# Nanobody variants against a helical face of HPr

The surface covered by the nanobody in this series was a largely helical face of the phosphocarrier protein HPr from Bacillota, where small nonpolar side chains lie among polar and charged ones. All structures and binding outcomes described here were computed, and none was measured.

Target sequence: MLKRSLQITHKLEPQPASRFVKAANQFQSRISLEMDGHRVDGKSMMSVMELANHQANTLTLLVEGEDEATAIEVLGSILEKEIT

Starting nanobody: EVQLVESGGGLVQAGGSLRLFCAASGFTSNNFRTAWLRQAPGKRREWVADIITPEYKNYADSVKDRFTISRDNAKNTVSLQMNSLKPEDTAIYFCARRELTRDGGPPSSAEGYDYWGQGTQVTVSS

This is the structural model for those sequences.
């Protein structure tokens, strides 16, 4: 399992969240996002948008699976571009 | 021993095209983000484009829609197709690689890359 923590300076809007979820669904790995102690399924648009309503300064990306190294780099890059 | 070697640079008139190649050798896996960066005379090295997978490529705004990055795993090469070249594209172009799980340095800056080629010169005349 790989983890990557990102500092939040911009809230995750619906369009960037949709891009993240679409990309996450291309990977075999389990994808989770965690904010303020709440962990959600990163492959579910509903769950990702619910998490984005929390106010926190850190978002953690968690990835586990055969393609975890590629998945965390791709998904981490999407998040860095949109929320930092 | 790992090595990156750039090729395909040269002199071209504005509006023309060039294709750059980055050949990798000695790497034991394909788990790398590969980028092209460029350095014009008197300027800092500037990130141009990178590729993580064939589906996930990124471009600097200044080259978007003119440049295309591609990867050929069978030949262990990454290429940069440069169309509609402008005099401001004149620079030494470097190929660089970073490991996919690297901690430190953003992938949009030179500090984010551990492996570098020697560079290839691209000169665009007006």
């Amino acid at each position: 399992m790989l983890k990557r923590s990102l500092q939040i300076t911009h809230k995750l809007e619906p369009q960037p969240a949709s891009r993240f979820v679409k990309a996450a669904n291309q990977f075999q790995s389990r994808i989770s996002l965690e904010m303020d102690g709440h962990r959600v399924d990163g492959k579910s648009m509903m769950s990702v948008m619910e998490l984005a309503n929390h106010q926190a300064n850190t978002l953690t990306l968690l990835v586990e699976g055969e393609d975890e190294a590629t998945a965390i780099e791709v998904l981490g890059s999407i998040l860095e571009k949109e929320i930092t | 021993e790992v090595q990156l070697v750039e090729s395909g640079g040269g002199l071209v008139q504005a509006g023309g095209s060039l294709r750059l190649f980055c050949a990798a050798s000695g790497f034991t896996s394909n788990n790398f983000r590969t980028a092209w960066l460029r350095q014009a005379p008197g300027k800092r090295r500037e990130w141009v484009a990178d590729i993580i997978t064939p589906e996930y490529k990124n471009y600097a705004d200044s080259v978007k829609d003119r440049f295309t990055i591609s990867r050929d795993n069978a030949k262990n090469t990454v290429s940069l197709q440069m169309n509609s070249l402008k005099p401001e594209d004149t620079a030494i172009y470097f190929c660089a690689r970073r490991e996919l799980t690297r901690d430190g340095g953003p992938p949009s800056s030179a500090e984010g890359y551990d492996y570098w080629g020697q560079g290839t010169q691209v000169t665009v005349s007006s």

Residues are numbered sequentially along each chain, not by an antibody convention, and every swap was made in the binder. In the starting model, the first lead, R33 of CDR1 and R98 of CDR3 formed salt bridges with target E73. Around them, I52 and Y56 of CDR2 covered target V74, while L100 and T101 of CDR3 lay against target A69.

## Step 1: I52→R

Binder I52 rested against target E73 and V74. With arginine in its place, recognition of HPr was predicted to deteriorate, and the starting design remained the current lead. The variant could not be placed reliably on the target. Although arginine might have paired with E73, a long, charged side chain probably suited the nonpolar surface of V74 poorly.

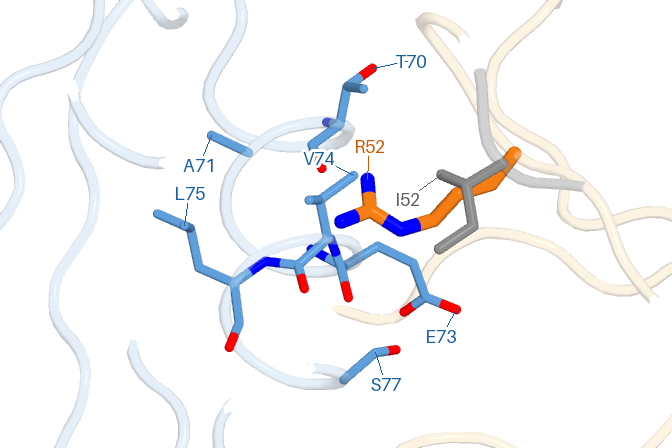
I52→R overlaid on the earlier pose near target E73 and V74, with the old side chain in gray, the new one in orange and target residues in blue. In every panel, a dashed line is a polar contact in that particular model; the discussion ignores those that don't recur across predictions.

## Step 2: R98→F + P107→A

In CDR3, R98 formed a salt bridge with target E73, and P107 grazed target E80. Engineered into the current lead, the two swaps loosened predicted binding and were set aside. No dependable bound structure emerged. Loss of the charge pair was a likely cause, although this step did not separate the swaps.

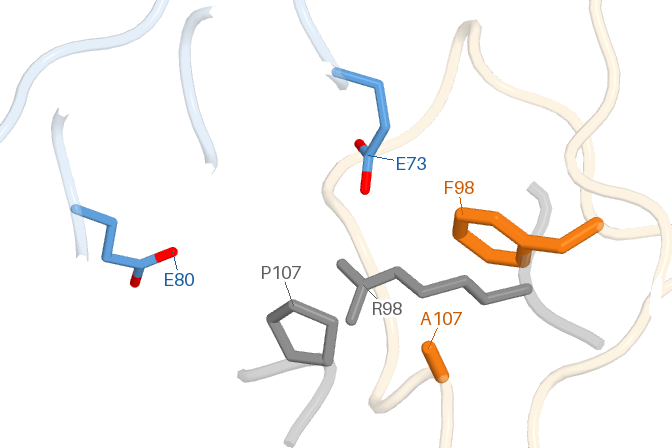
R98→F + P107→A with target E73 and E80.

## Step 3: R98→H

Here R98, the CDR3 partner of target E73, was changed alone. Carrying histidine, the nanobody was predicted to be a weaker binder than the current lead, and arginine stayed. The variant's position on HPr was uncertain. Histidine is shorter and mostly neutral, so both replacements of R98 were consistent with a need for a positive charge that could reach the glutamate.

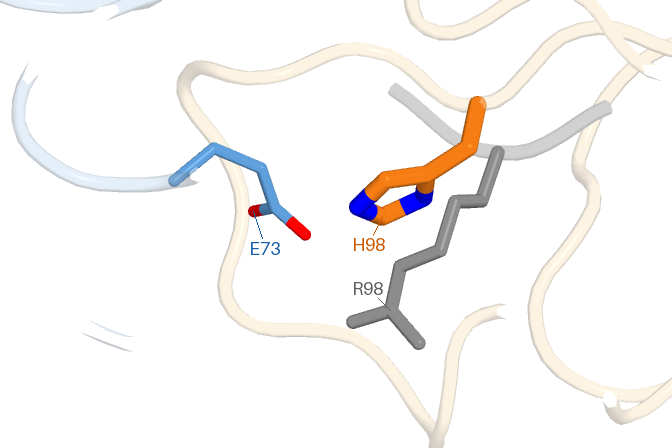
R98→H with target E73.

## Step 4: L100→F

Binder L100 lay across target A69, T70 and E73. The phenylalanine variant was predicted to bind better and became the current lead. F100 covered the same residues, and its backbone formed a hydrogen bond with target R4 on a neighbouring strand. The broad ring may have fitted the helix surface more fully or shifted the loop toward that strand.

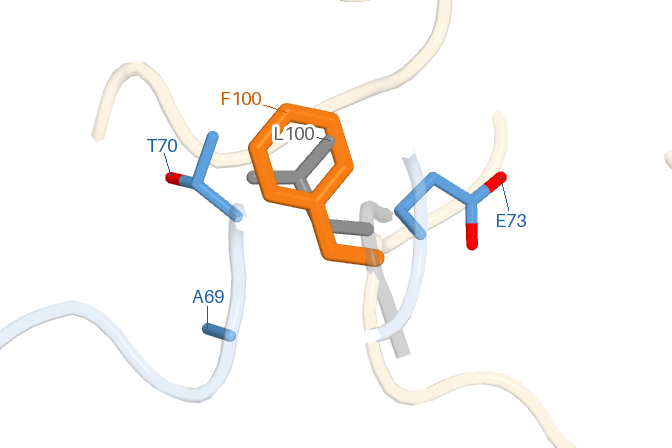
L100→F with target A69, T70 and E73.

## Step 5: R33→T + Y56→V

Binder R33 paired with target E73 and hydrogen-bonded to S77, while binder Y56 touched target A23 and V74. In the calculations, the double swap made little difference, and it was not retained.

T33 hydrogen-bonded to E73, and V56 kept only the V74 contact. Elsewhere, binder P107 settled against target E80, and binder N58 lost its hydrogen bond to target K81. The smaller residues may have been tolerated because both E73 and V74 stayed engaged, with the new proline contact perhaps offsetting the losses.

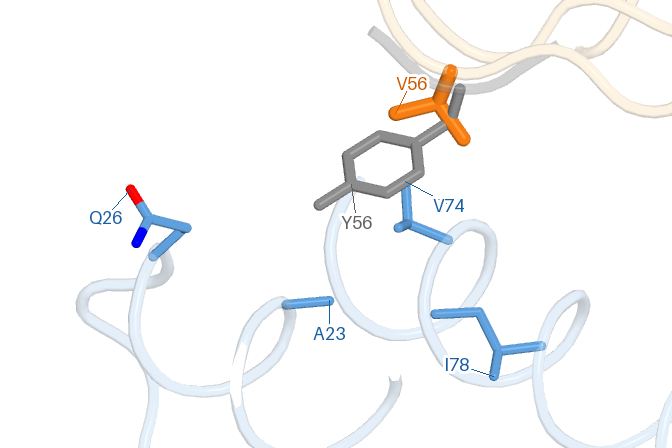
Y56→V with target A23, Q26, V74 and I78.

## Step 6: Y56→R + N58→Q

In CDR2, Y56 covered target A23 and V74, and N58 hydrogen-bonded to target K81. Once both were swapped, modelled recognition deteriorated sharply, and the current lead stood. The calculation gave no trustworthy arrangement of the complex. Arginine may have brought charge onto a nonpolar patch, or the longer glutamine may have missed K81.

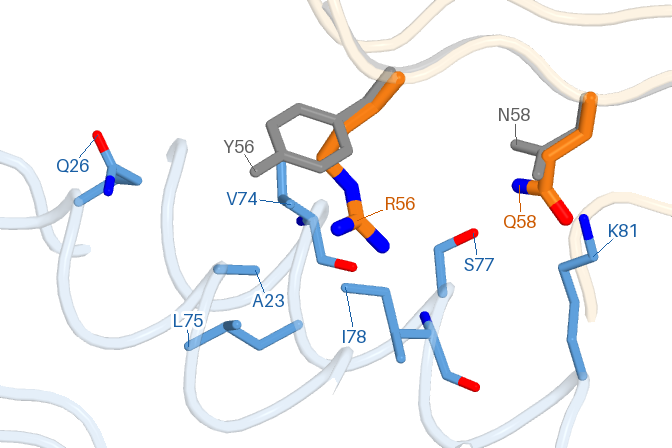
Y56→R + N58→Q overlaid on the earlier pose near target A23, V74 and K81.

## Step 7: N58→D

Binder N58, hydrogen-bonded to target K81, was exchanged for its acidic counterpart. Introduced into the current lead, the swap roughly preserved predicted binding and was not carried forward. D58 formed a salt bridge with K81. The added attraction may have been cancelled by the cost of drawing charged groups out of water, as often happens at protein surfaces.

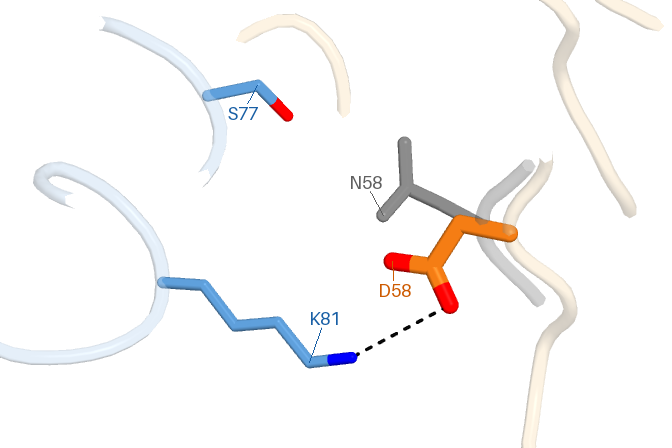
N58→D with target S77 and K81.

## Step 8: R33→P + T53→S

Binder R33 engaged target E73 and S77, whereas T53 in CDR2 only brushed target T70 and V74. With both swaps, the nanobody was expected to be a far weaker binder than the current lead and was dropped. Its binding mode was unresolved. Unlike the threonine tolerated earlier, proline cannot donate a hydrogen bond to E73, and it may have distorted the backbone, though a contribution from T53→S could not be excluded.

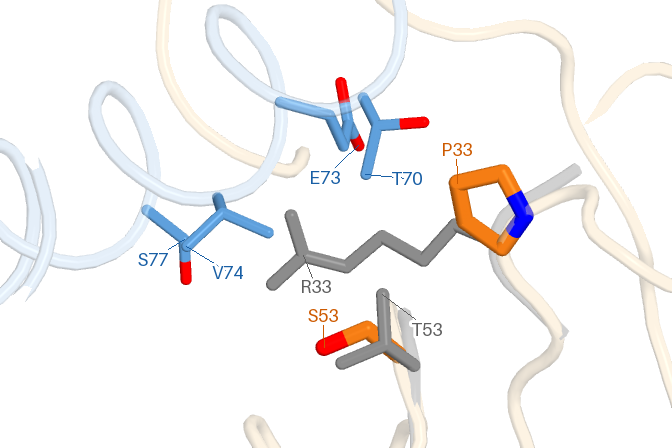
R33→P + T53→S overlaid on the earlier pose near target T70, E73, V74 and S77.

## Step 9: N31→D + F100→P

N31 in CDR1 lightly touched target A69 and T70. Binder F100 covered both, along with E73, and its backbone bonded to target R4. The double variant was predicted to bind far worse and was discarded. No reliable complex was obtained. Proline would have removed the ring and constrained CDR3, while aspartate added negative charge near an acidic stretch of HPr, and either could have contributed.

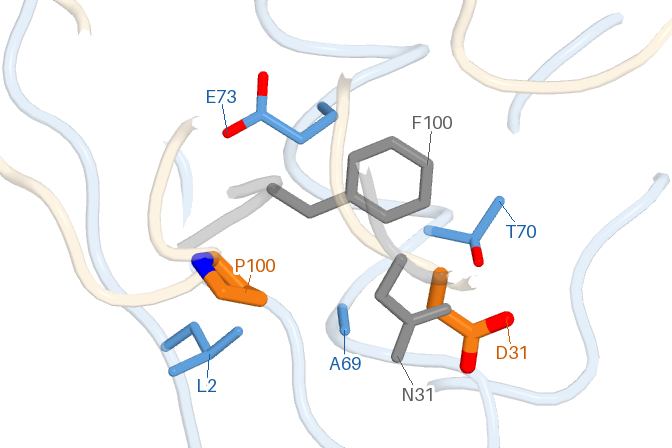
N31→D + F100→P with target L2, A69, T70 and E73.

## Step 10: N31→Q + T101→G

Binder N31 skimmed target A69 and T70, and in the current lead T101 leaned on target L2. Assessed computationally, the pair looked like an improvement, and both swaps entered the current lead.

Q31 remained marginal, but the G101 backbone hydrogen-bonded to target E73, and binder P107 came to rest on target E80. The flexibility of glycine may have let CDR3 approach the helix more closely, although neither swap was tested alone.

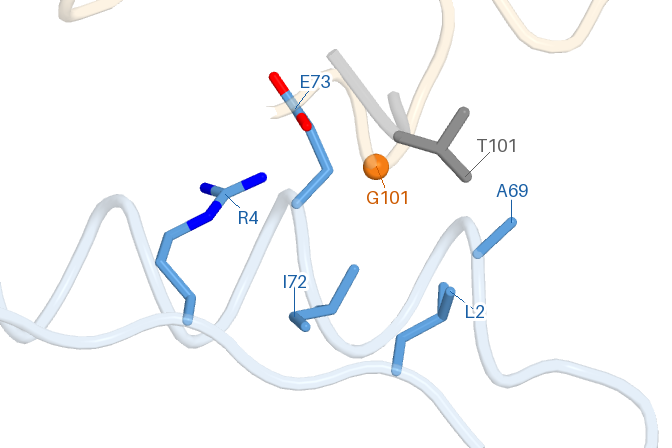
T101→G with target L2, R4, A69, I72 and E73.

## Step 11: Q31→N + F100→I

Binder Q31 made glancing contact with target A69 and T70, while F100 lay on these and on E73. When both were replaced, predicted recognition declined, so the current lead was kept. N31 had no persistent contact, I100 touched the same residues as the ring had, and binder P107 no longer pressed on target E80. Isoleucine branches close to the backbone and may have seated the loop less well, but the reversion at position 31 could also have mattered.

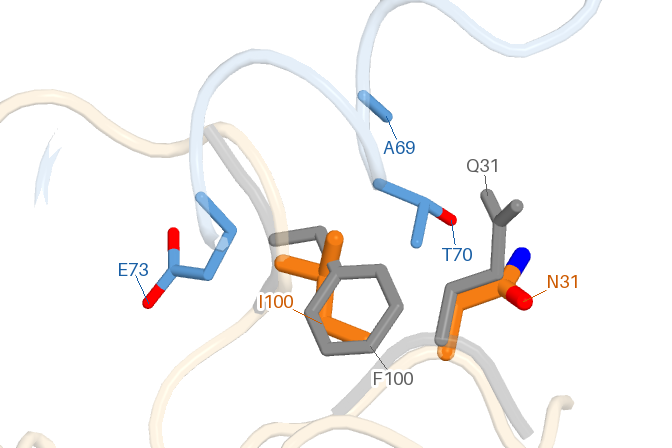
Q31→N + F100→I with target A69, T70 and E73.

## Step 12: R33→Y + R102→A

Binder R33 lay against target E73, paired with its charge and bonded to S77, while the backbone of R102 in CDR3 hydrogen-bonded to target R4. Built into the current lead, the swaps greatly loosened computed binding and were rejected. The variant found no well-defined position on HPr. Two positive charges had been removed, and a rigid tyrosine may have fitted poorly where arginine and the small threonine had been accommodated.

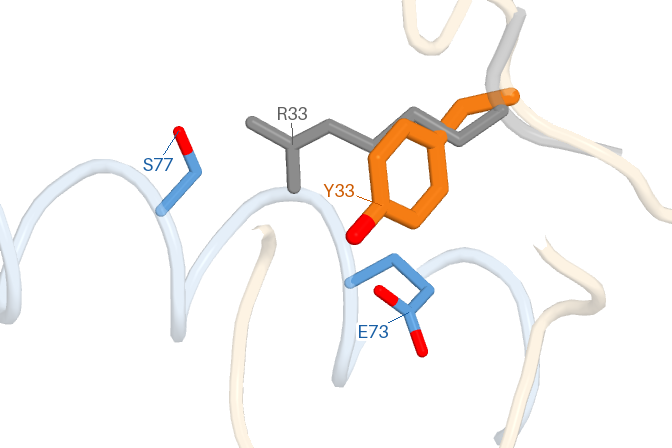
R33→Y with target E73 and S77.

## Step 13: R33→Y + F100→H

Binder R33 and F100 both met target E73, the former also reaching S77 and the latter A69 and T70. Bearing tyrosine and histidine there, the nanobody was modelled as a much weaker binder, and the current lead was unchanged. Its contacts could not be assigned with confidence. Tyrosine at position 33 had now accompanied two large losses, but never alone, and the polarity of histidine may also have impaired packing.

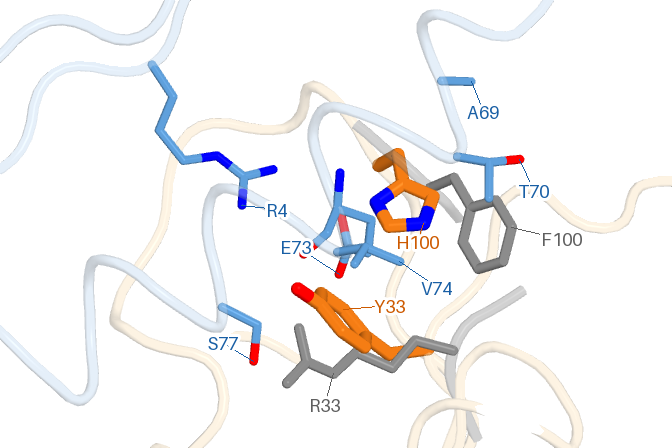
R33→Y + F100→H overlaid on the earlier pose near target R4, A69, T70, E73 and S77.

## Step 14: Y56→H

Binder Y56 spanned target A23 and V74, on two different helices. The histidine variant was predicted to bind worse, and tyrosine was retained. H56 touched only V74. Valine had also lost A23 in step 5 without a net penalty, albeit alongside another swap, so the greater polarity of histidine may have mattered more than its shorter reach.

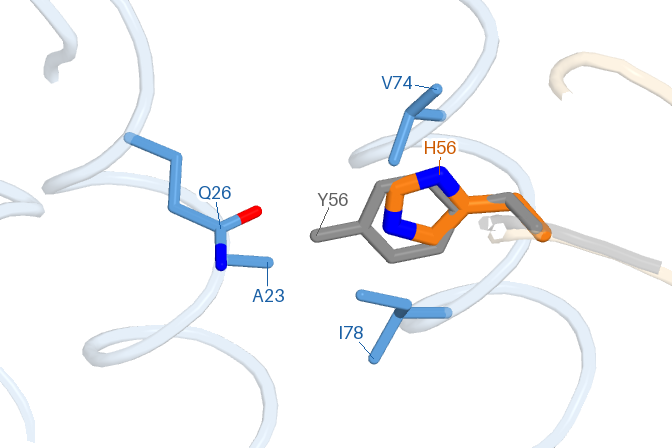
Y56→H with target A23, Q26, V74 and I78.

## Step 15: Y56→L + F100→S

Two binder rings were replaced together, Y56 over target A23 and V74, and F100 over target A69, T70 and E73. By computation, the result was a substantial downgrade and was not kept. No convincing bound orientation was found. Leucine preserved nonpolar character whereas serine gave up most of a packing surface, making F100→S the more plausible, though unproven, cause.

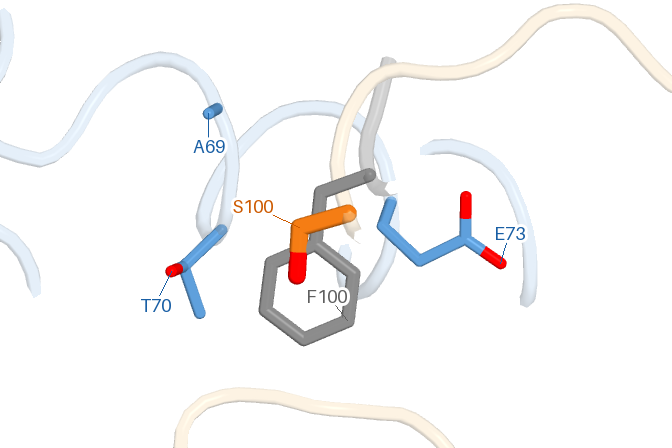
F100→S with target A69, T70 and E73.

## Step 16: R33→K + F100→V

Binder R33 held target E73 and S77, and F100 covered target A69, T70 and E73. With these swaps, recognition was predicted to deteriorate severely, and the current lead remained.

K33 kept the salt bridge but lost the S77 bond and the packing against E73, while V100 retained the ring's neighbours. Binder Q31 gained a hydrogen bond to target T70, binder G101 gained a backbone bond to target A69, and binder R98 no longer lay near the like charge of target R4. These contacts did not explain so large a loss. Valine, small and branched near the backbone, may have filled its site poorly.

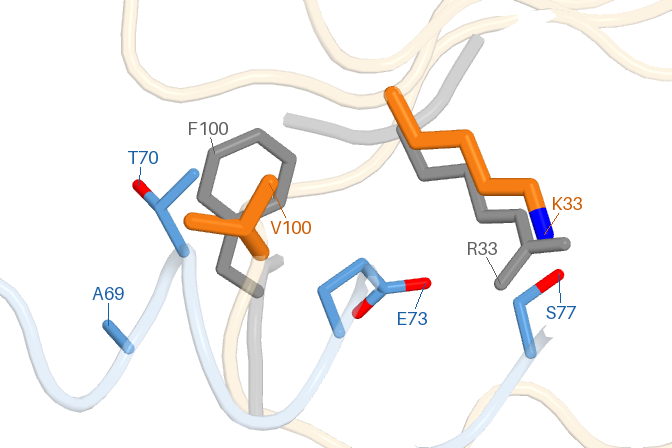
R33→K + F100→V with target A69, T70, E73 and S77.

## Step 17: F100→L + S108→F

Binder F100 sat on target A69, T70 and E73, whereas S108, further along CDR3, had no lasting contact with HPr. Engineered into the current lead, the pair tightened predicted binding and was adopted.

L100 covered the same patch, and F108 lay across target S77, E80 and K81. Binder G101 formed a hydrogen bond with target A69, backbone to backbone, while binder P107 lost its E80 contact. Since leucine had ranked below phenylalanine in step 4, the added surface of F108 was the likelier source of the gain, although it was never tested alone.

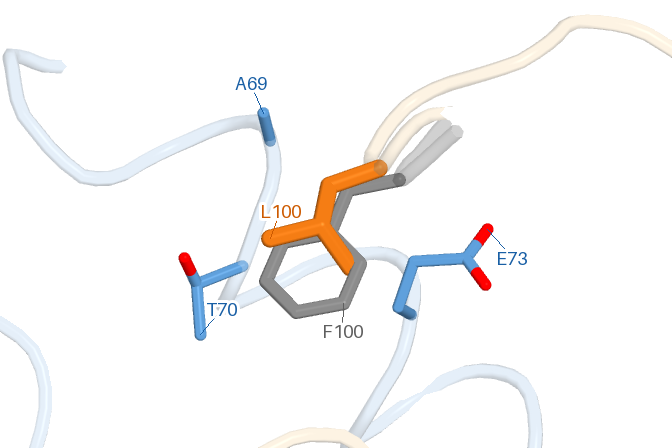
F100→L with target A69, T70 and E73.

## The design carrying N31→Q + T101→G + S108→F

The product of step 17 was the best design overall. With position 100 back at leucine, it differed from the start by three swaps, yet its predicted binding was far better and its interface was modelled with confidence.

Final nanobody: EVQLVESGGGLVQAGGSLRLFCAASGFTSNQFRTAWLRQAPGKRREWVADIITPEYKNYADSVKDRFTISRDNAKNTVSLQMNSLKPEDTAIYFCARRELGRDGGPPFSAEGYDYWGQGTQVTVSS

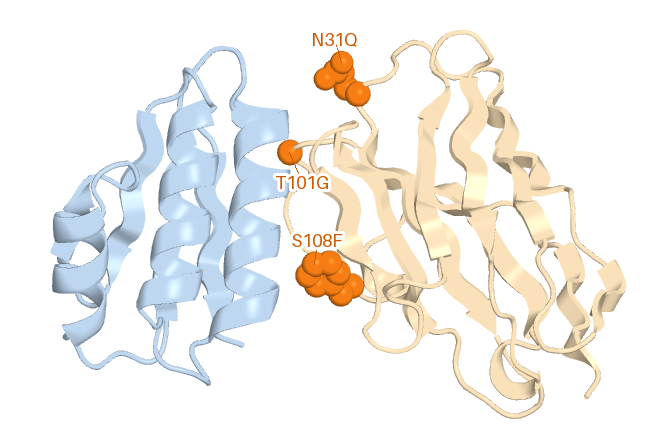
The whole final complex, with HPr in pale blue, the nanobody in pale orange and the side chains that differ from the start as orange spheres.

## What this face of HPr asked of a binder

The predictions favored a binder that met target E73 with arginines at positions 33 and 98 and surrounded those charge pairs with nonpolar packing. Both variants lacking R98 fared worse. At position 33, threonine was tolerated in one pairing, whereas proline, tyrosine and even lysine appeared only in double swaps with large predicted losses.

For packing, the favored residues were isoleucine at 52 and tyrosine at 56 over target V74, and leucine or phenylalanine at 100 over target A69 and T70, with phenylalanine ahead in the only direct comparison. The best model also had glycine at 101, backbone hydrogen bonds from CDR3 to target A69 and R4, and phenylalanine at 108 extending coverage to target E80 and K81. Position 58 accepted asparagine or aspartate about equally.

The predictions argued against arginine at 52 and histidine at 56 and, less directly because the swaps were paired, against arginine at 56 and proline, polar or β-branched residues at 100.